# Designing a minibinder against YjgF

The target was the translation initiation inhibitor YjgF from Acetobacter.

Target sequence: MGNTVQNSADHRSGPHARVERTSGGLKISGLCAPHPEGESIAEQCRAALEAGATLLADYGYSMQDVTRVTYLVSDTRDFPSCFPTLRHVFSAISPSVTLMWVKKFSNPHVRIEFELGVEQGPA

Starting binder sequence: MRRRRRFKLGDATIEFVEEEDEDGEPMYSFTFTGPLTPEVRRALKRISDKYIREHKDILIAFIDMLQ

Structure prediction before any mutation:
């Protein structure tokens, strides 16, 4: 039978993040800091990835299972301030990478957004 | 208006896309798939330096950060 996830996100776990089961695994999109107002891109990066790890864990995955990462970045000037966090989170895996420069997000306080993909793909 | 450049280096694929978003603003994307060997890393930097005018320093720093 289908897996239905109901309004467990009404605890402000990020109404922008969407989780989809795929035939080969899981996709998280719209992954942003839950409270981006006044936060630097580095702070937003940490908060978004912490939220992502929590969402993955709800489905039995960890960041080590991630095979694809999309970065959407509006604050190109300060983006390198995220690099220590990115190295810490992703250094043990080699996901496919897409980096997109965007001018703005629907929420103008957001500086960085992620998409994470997990594929239980064949070897 | 729309530019796509794709490079294959062994099992690695690199793609740059320049296009316009819904508001007519330029949008740039960089996609990398495959093994990031020292040879691929050097090629990535050379290609980025040659073909990318905007955001070049950030892209090169990001490539250095990978792995």
């Amino acid at each position: 039978m289908g897996n239905t996830v109901q309004n467990s996100a009404d605890h402000r776990s990020g109404p922008h993040a969407r989780v989809e089961r795929t035939s080969g695994g899981l996709k998280i999109s719209g992954l942003c800091a839950p409270h981006p107002e006044g936060e630097s891109i580095a702070e937003q990066c940490r908060a978004a990835l912490e939220a992502g790890a929590t969402l993955l864990a709800d489905y039995g995955y960890s960041m080590q299972d991630v095979t694809r990462v999309t970065y959407l970045v509006s604050d190109t000037r300060d983006f390198p301030s995220c690099f220590p966090t990115l190295r810490h989170v992703f250094s043990a895996i080699s996901p496919s990478v897409t980096l997109m420069w965007v001018k703005k997000f629907s929420n103008p306080h957001v500086r960085i957004e992620f998409e994470l993909g997990v594929e239980q793909g064949p070897a | 208006m729309r530019r796509r450049r794709r490079f294959k280096l062994g099992d690695a694929t690199i793609e740059f896309v320049e296009e316009e978003d819904e508001d007519g603003e330029p949008m740039y994307s960089f996609t990398f798939t495959g093994p990031l060997t020292p040879e691929v890393r050097r090629a990535l930097k050379r290609i980025s330096d040659k073909y990318i005018r905007e955001h070049k320093d950030i892209l090169i720093a990001f490539i250095d950060m990978l792995q």

All structures and binding outcomes described here were predicted computationally, and none was measured.

## 1. Glu25Trp + Phe62Tyr

With Glu25Trp + Phe62Tyr, the modelled interface deteriorated relative to the starting design. Binder Trp25 lay against target Lys103 as the glutamate had, but offered no opposite charge. In the binder's second helix, Tyr62 kept the contacts with target Tyr71, Phe79, Phe83, Val97 and Leu99 and added a hydrogen bond to Tyr71. Losing the charge or burying a hydroxyl may have outweighed that bond, and neither substitution was kept.

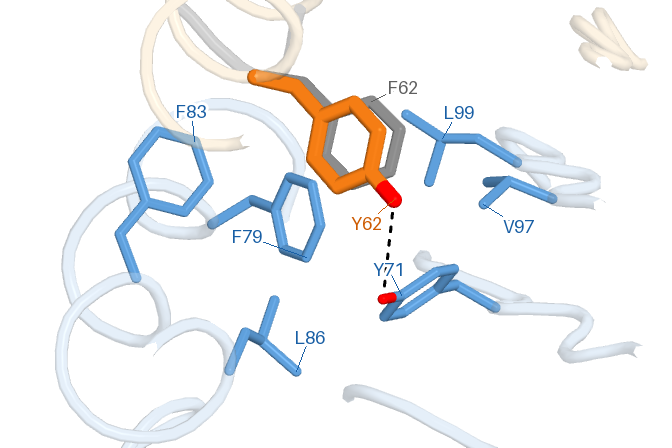
Phe62Tyr among target Tyr71, Phe79, Phe83, Val97 and Leu99, with the old side chain gray, the new one orange and target residues blue. In every panel, a dashed line is a polar contact in that particular model; only those that persist from model to model count as bonds in the text.

## 2. Pro26Gln + Met27Ile

Pro26Gln + Met27Ile left the modelled interface essentially unchanged. Both positions lie in the binder's third strand, which paired with a target strand. Gln26 grazed target Trp101, where proline had made no steady contact, while Ile27 traded methionine's packing against target Met100 for light contact with Met100 and Trp101. The starting design was retained.

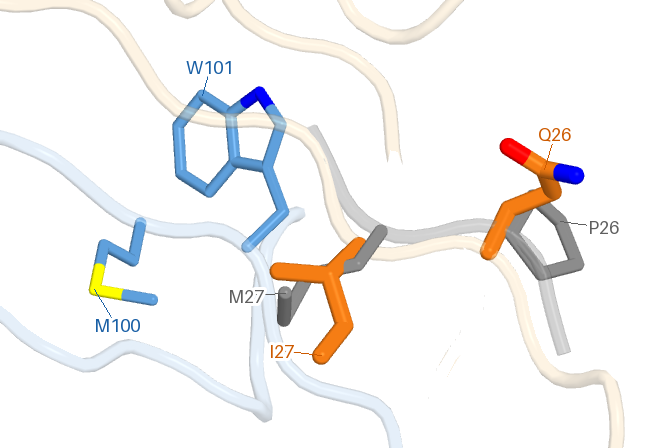
Pro26Gln + Met27Ile beside target Met100 and Trp101.

## 3. Ser29Trp + Asp64Tyr

Ser29Trp + Asp64Tyr made the modelled interface deteriorate and was discarded. On the binder strand, Trp29 rested against target Met100 as serine had, finding no new partner despite its bulk. In the second helix, Tyr64 only brushed target Arg87, where aspartate had lacked a stable contact. These contacts did not explain the decline.

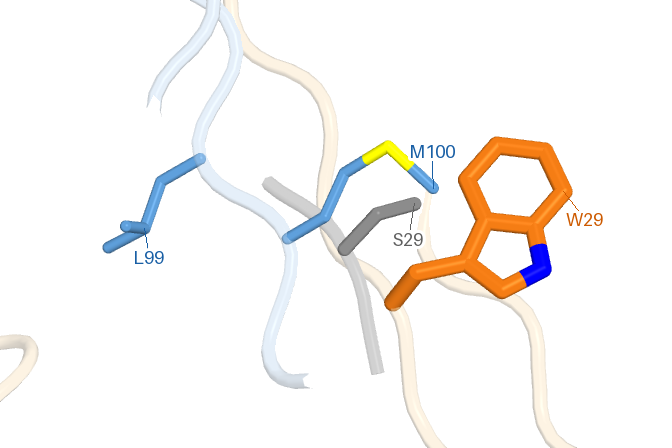
Ser29Trp beside target Leu99 and Met100.

## 4. Met27Trp + Met65Tyr

After Met27Trp + Met65Tyr, the modelled interface deteriorated. Binder Trp27 still met target Met100, and Tyr65, in the second helix, preserved the contacts with target Phe83, Leu86 and Arg87 while adding a hydrogen bond to Tyr71. Rigid rings may have fitted less comfortably than flexible methionine at either site. The pair was dropped.

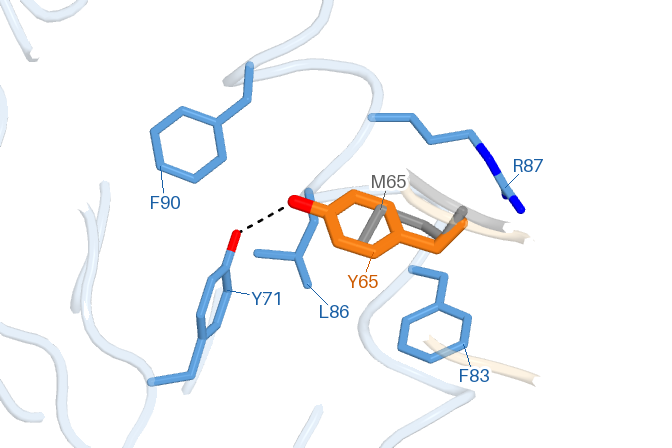
Met65Tyr among target Tyr71, Phe83, Leu86 and Arg87.

## 5. Phe32Tyr + Phe62Ala

Phe32Tyr + Phe62Ala caused a severe deterioration of the modelled interface and was rejected. The binder could not be placed reliably, so its new contacts were unknown. Before, binder Phe32 had made a backbone hydrogen bond to target Val97, and binder Phe62 had sat in the hydrophobic patch around target Phe79 and Leu99. Alanine probably left that patch unfilled, although Tyr32 may also have contributed.

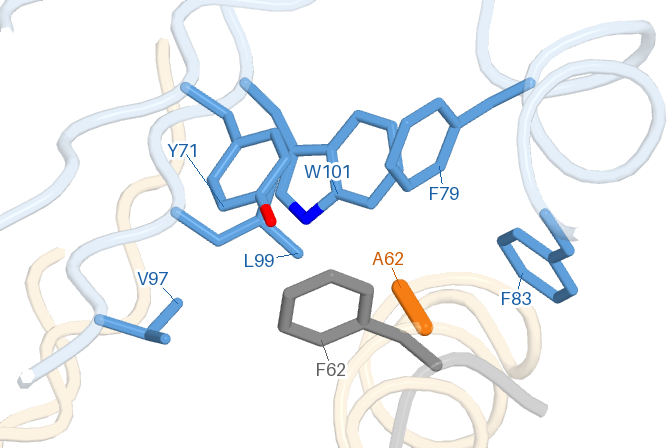
Phe62Ala with target Tyr71, Phe79, Phe83, Val97 and Leu99.

## 6. Phe32Tyr + Phe62Met

With Phe32Tyr + Phe62Met, the modelled interface deteriorated greatly, and the starting design stayed. Binder Tyr32 retained the backbone bond to target Val97. Met62 reached target Phe79 and Leu99 but lost Tyr71, Phe83 and Val97, suggesting that a slender chain could not replace a broad ring. Since this design and the previous one shared Phe32Tyr, neither isolated position 62.

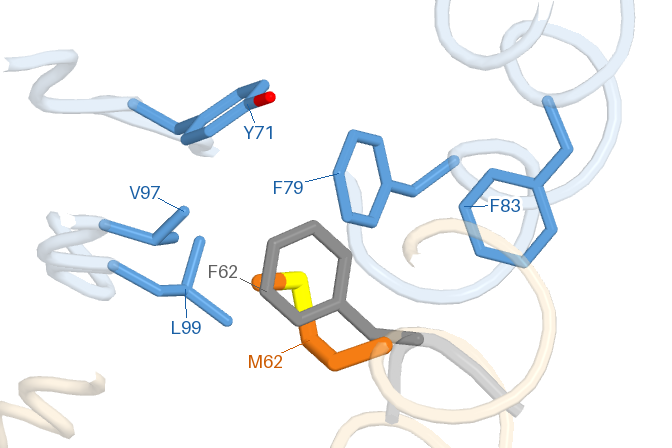
Phe62Met among target Tyr71, Phe79, Phe83, Val97 and Leu99.

## 7. Thr31Tyr + Gln67Thr

Thr31Tyr + Gln67Thr led the modelled interface to deteriorate and was not kept. On the binder strand, Tyr31 replaced threonine's hydrogen bond to target Thr98 with simple packing, and Ser29 lost its packing against target Met100. At the binder's end, Thr67 gave up a faint contact with target Ser94. The missing hydrogen bond was a plausible cause, though it was not tested separately.

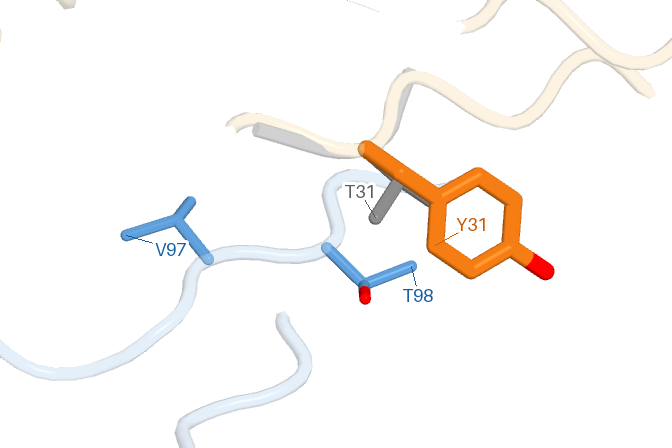
Thr31Tyr beside target Val97 and Thr98.

## 8. Met27Ile + Phe32Leu

With Met27Ile + Phe32Leu, the modelled interface improved, making this the best design so far. Binder Ile27 packed against target Val102 instead of Met100. Leu32 preserved the backbone bond to target Val97, and binder Leu66 now settled against that valine too. Isoleucine suits strands, and the smaller Leu32 may have made room for the helix. Met27Ile had brought no gain alongside Pro26Gln, which hinted at a role for Leu32 without isolating it.

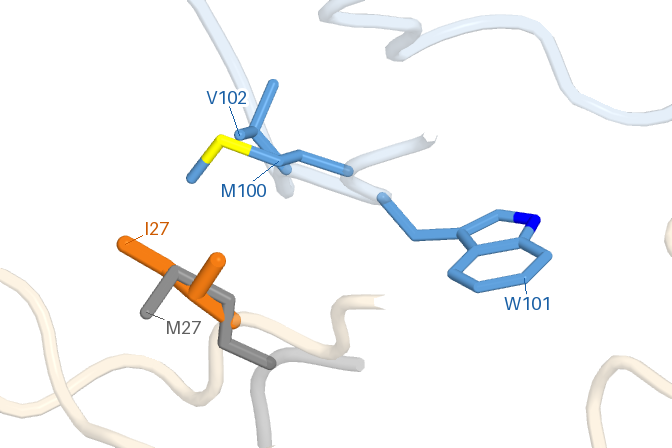
Met27Ile beside target Met100, Trp101 and Val102.

## 9. His55Tyr

His55Tyr improved the modelled interface further and was carried forward. In the binder's first helix, histidine had contacted target Trp101, whereas tyrosine reached both Trp101 and Thr76. Binder Ile52 also came against the tryptophan. The longer aromatic side chain probably helped enclose its large indole ring.

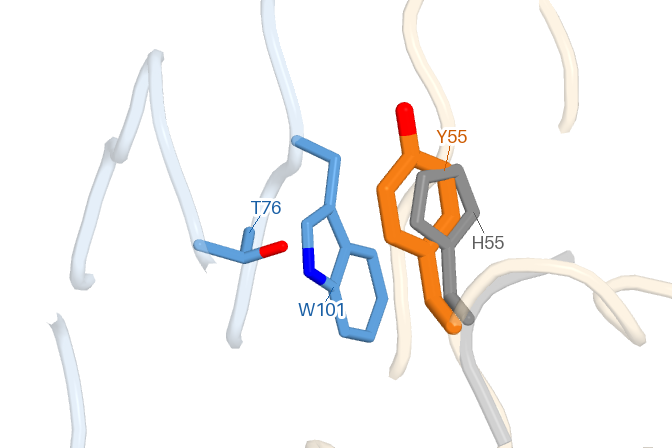
His55Tyr beside target Thr76 and Trp101.

## 10. Tyr51Asp

After Tyr51Asp, the modelled interface deteriorated sharply from the best design so far, so tyrosine stayed. Neither residue at this first-helix position made steady contact with the target, yet binder Tyr28, Phe30 and Ile52 all lost their packing against target Trp101. Tyr51 may have supported these side chains from within the binder, a job poorly suited to a short, charged aspartate.

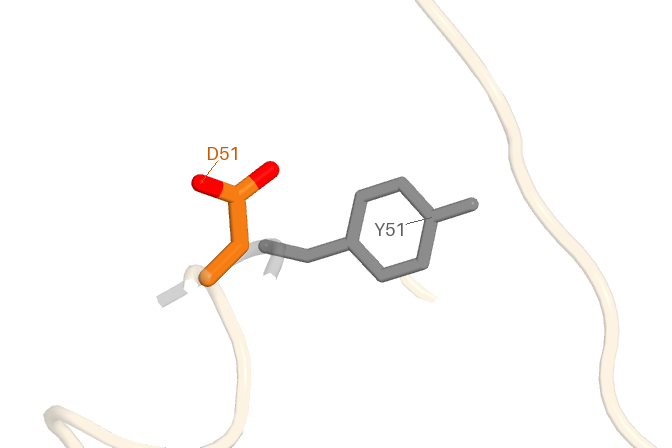
Tyr51Asp, with no target residue near enough to be drawn.

## 11. Phe30Lys + Tyr55Phe

Phe30Lys + Tyr55Phe brought a large deterioration in the modelled interface and was discarded. The binder strand slipped along its partner: position 30 made its backbone bond to target Trp101 instead of Leu99, and binder Leu32 and Gly34 paired with target Leu99 and Val97. Binder Tyr28 lost its hold on target Trp101, and Phe55 only skimmed target Thr76 and Trp101. A charge in place of the ring at position 30 may have disfavored the original alignment, although Phe55 could share responsibility.

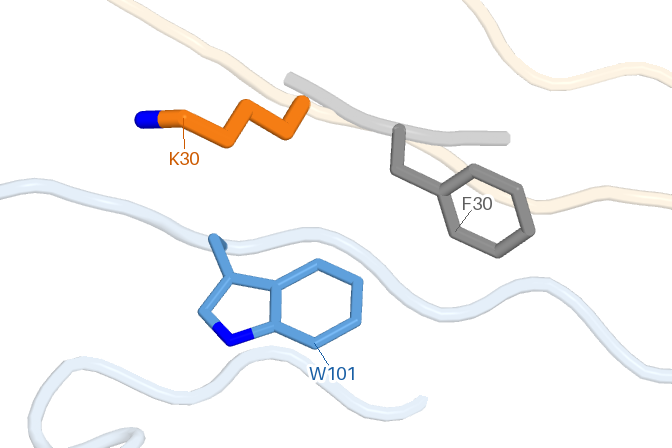
Phe30Lys near target Trp101, with the old binder laid onto the new pose.

## 12. Ser29Gln + Tyr55Leu

With Ser29Gln + Tyr55Leu, the modelled interface deteriorated markedly, and neither was kept. Binder Gln29 packed against target Thr98 and Met100, where serine had made only glancing contacts. Leu55 still reached target Thr76 and Trp101, but binder Phe30 came away from that tryptophan. Leucine may have organized this cluster less well than tyrosine, or a larger residue at position 29 may have been costly.

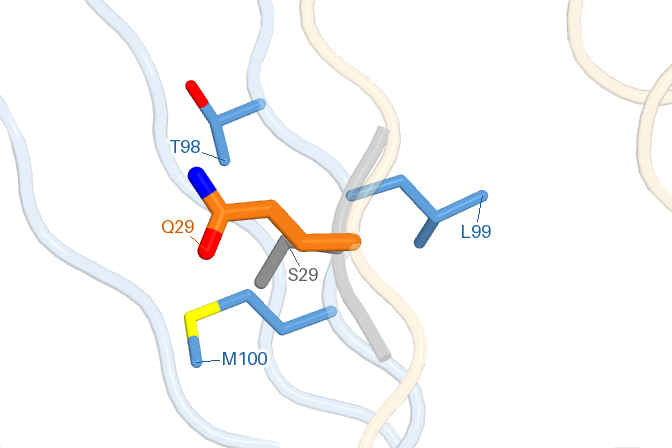
Ser29Gln beside target Thr98, Leu99 and Met100.

## 13. Glu25Asp + Ile27Tyr

Glu25Asp + Ile27Tyr made the modelled interface deteriorate severely and was set aside. The shorter Asp25 lost glutamate's contact with target Lys103, and Tyr27 lay against target Met100 instead of Val102. This end of the binder strand seemed less well anchored, though either substitution could have been responsible.

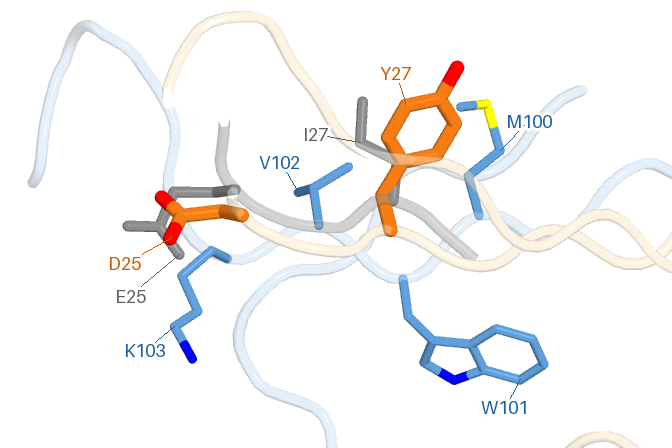
Glu25Asp + Ile27Tyr along target Met100, Trp101, Val102 and Lys103.

## 14. Thr33Asp

After Thr33Asp, the modelled interface held steady, and threonine was retained. On the binder strand, Thr33 had only grazed target Ser96, whereas aspartate formed a hydrogen bond to it and a salt bridge with target Arg68. The cost of stripping water from charged groups may have cancelled the benefit.

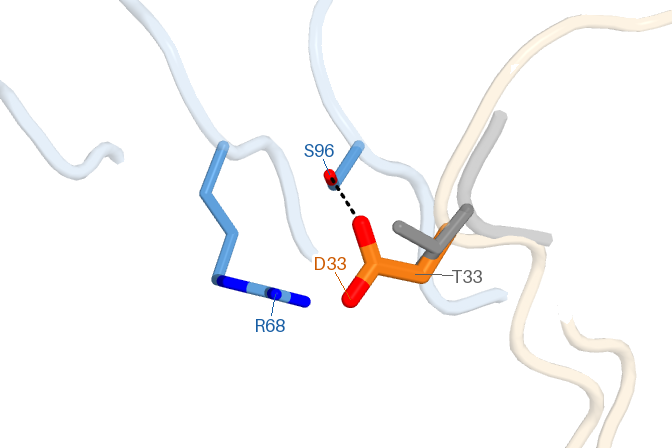
Thr33Asp beside target Arg68 and Ser96.

## 15. Phe62Ile

Phe62Ile produced a steep deterioration of the modelled interface and was rejected. Phenylalanine had spanned target Tyr71, Phe79, Phe83, Val97 and Leu99, but isoleucine reached only Phe79. Binder Ile52 and Leu59 also parted from target Trp101, and binder Tyr55 from target Thr76. This lone substitution suggested that position 62 needed the ring's size and shape as well as its hydrophobicity.

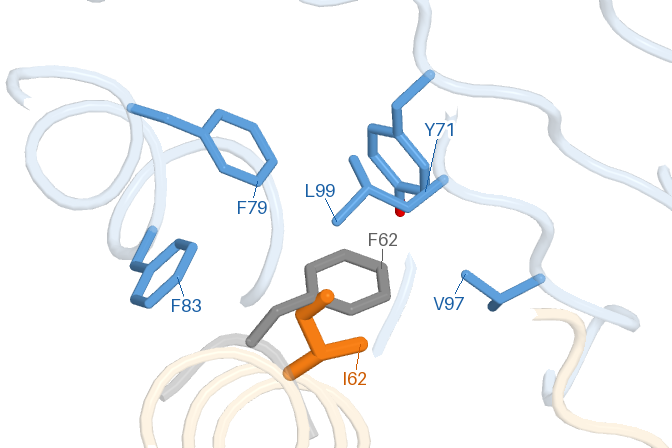
Phe62Ile among target Tyr71, Phe79, Phe83, Val97 and Leu99.

## 16. Glu25Asp + Met65Leu

Glu25Asp + Met65Leu improved the modelled interface and became the best design so far. Binder Asp25 stayed against target Lys103 and added a salt bridge to it. Where Met65 had touched target Phe83, Leu86 and Arg87, Leu65 met Tyr71, Phe79, Phe83 and Val97, a patch well suited to a branched hydrocarbon. Binder Ile27, Ala61 and Asp64 gained contacts with target Met100, Thr76 and Phe83, respectively, while binder Phe30 and Ile52 left target Trp101 and binder Tyr55 left target Thr76.

Neither substitution could take sole credit. Asp25 had missed the lysine when combined with Ile27Tyr, so its role apparently depended on its neighbors.

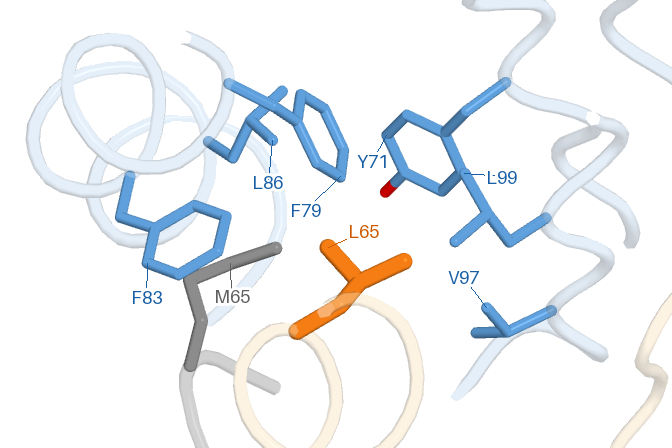
Met65Leu among target Tyr71, Phe79, Phe83, Leu86 and Val97, with the old binder laid onto the new pose.

## 17. Tyr28Val

With Tyr28Val, the modelled interface deteriorated, so tyrosine stayed. On the binder strand, valine kept both the backbone bond and the packing with target Trp101, and binder Asp23 and Asp25 even gained salt bridges to target Lys104. The contacts did not account for the result, although valine may have covered the tryptophan less fully.

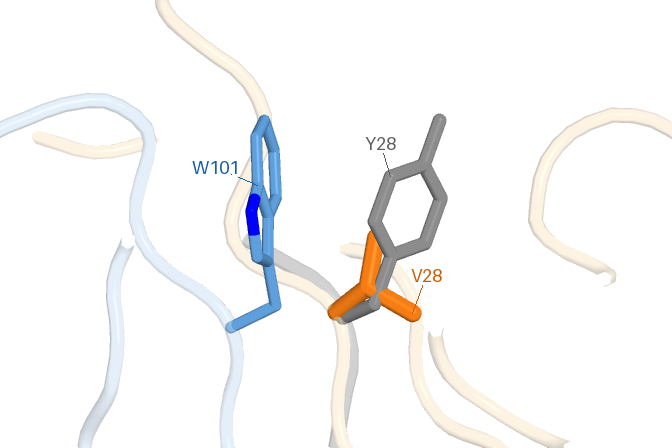
Tyr28Val beside target Trp101.

## 18. Tyr28Val + Ile58Leu

Tyr28Val + Ile58Leu caused the modelled interface to deteriorate greatly and was dropped. Val28 again maintained the contacts with target Trp101. In the second helix, Leu58 reached target Leu99 as well as Trp101, but binder Ala61 lost target Thr76 and binder Leu65 exchanged target Val97 for Leu86. The decline exceeded that of Tyr28Val alone, suggesting that leucine's different branching added a cost, perhaps by displacing the helix.

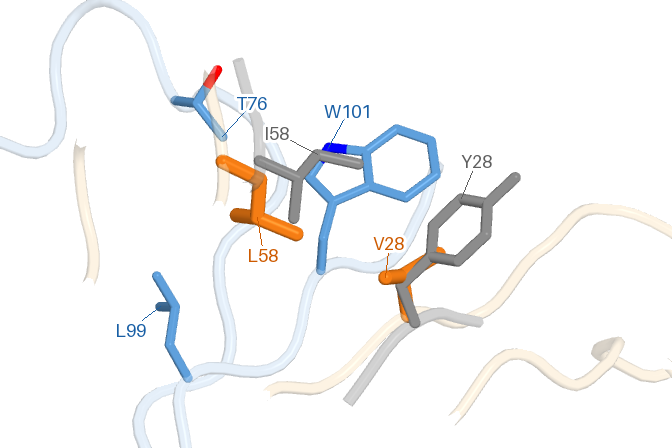
Tyr28Val + Ile58Leu with target Thr76, Leu99 and Trp101.

## 19. Phe30Tyr

After Phe30Tyr, the modelled interface deteriorated sharply, and phenylalanine was retained. Tyr30 kept the backbone bond to target Leu99 and added packing against Leu99 and Trp101. Elsewhere, binder Asp25 switched its salt bridge from target Lys103 to Lys104, and binder Ile27 and Ala61 lost target Met100 and Thr76. Accommodating a hydroxyl in hydrophobic surroundings may have disturbed the wider fit.

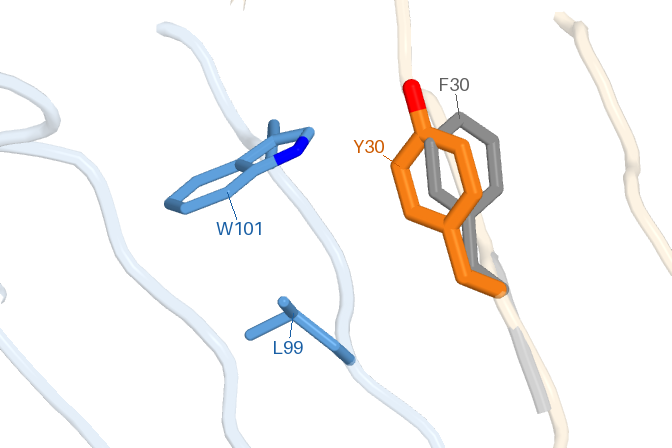
Phe30Tyr beside target Leu99 and Trp101.

## The final design and what the target favors

The best design overall was design 16, carrying Glu25Asp + Met27Ile + Phe32Leu + His55Tyr + Met65Leu. Its modelled interface was greatly improved over the start and was predicted with confidence.

Final binder sequence: MRRRRRFKLGDATIEFVEEEDEDGDPIYSFTLTGPLTPEVRRALKRISDKYIREYKDILIAFIDLLQ

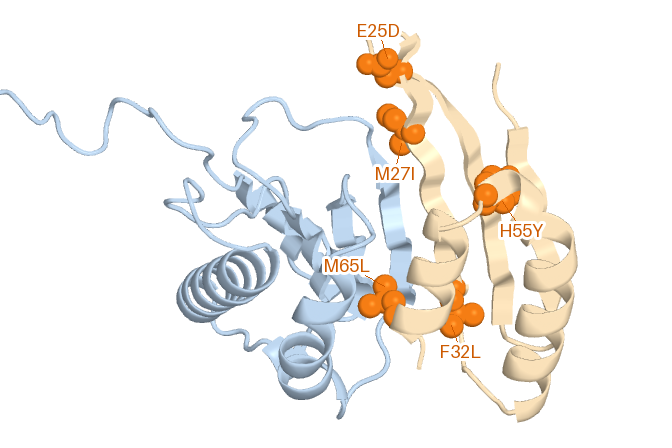
The final complex, with the target pale blue, the binder pale orange and side chains that differ from the start shown as orange spheres.

The predictions favored a binder strand whose Tyr28, Phe30 and Leu32 paired through the backbone with target Trp101, Leu99 and Val97. Along it, they favored a small hydrogen-bonding residue at position 31 for target Thr98, a branched hydrophobic one at 27 for target Met100 and Val102, and an acidic one at 25 for target Lys103.

In the binder's helices, the predictions favored Ile58 against target Trp101, Phe62 against target Leu99, Leu65 in the patch of target Tyr71, Phe79, Phe83 and Val97, and Leu66 beside that valine. Tyrosines at binder positions 51 and 55 were also preferred, although neither was a steady contact in the final complex.

The predictions argued against replacing binder Phe62, adding polarity at position 30, shrinking Tyr28 or putting aspartate at 51. Bulky aromatics at 25, 27, 29, 31 and 65, tyrosine at 32 and leucine at 58 also fared poorly, though only ever tested in pairs. An added hydrogen bond or salt bridge did not reliably improve the modelled interface, which appeared to depend more on strand alignment and closely fitting hydrophobic side chains.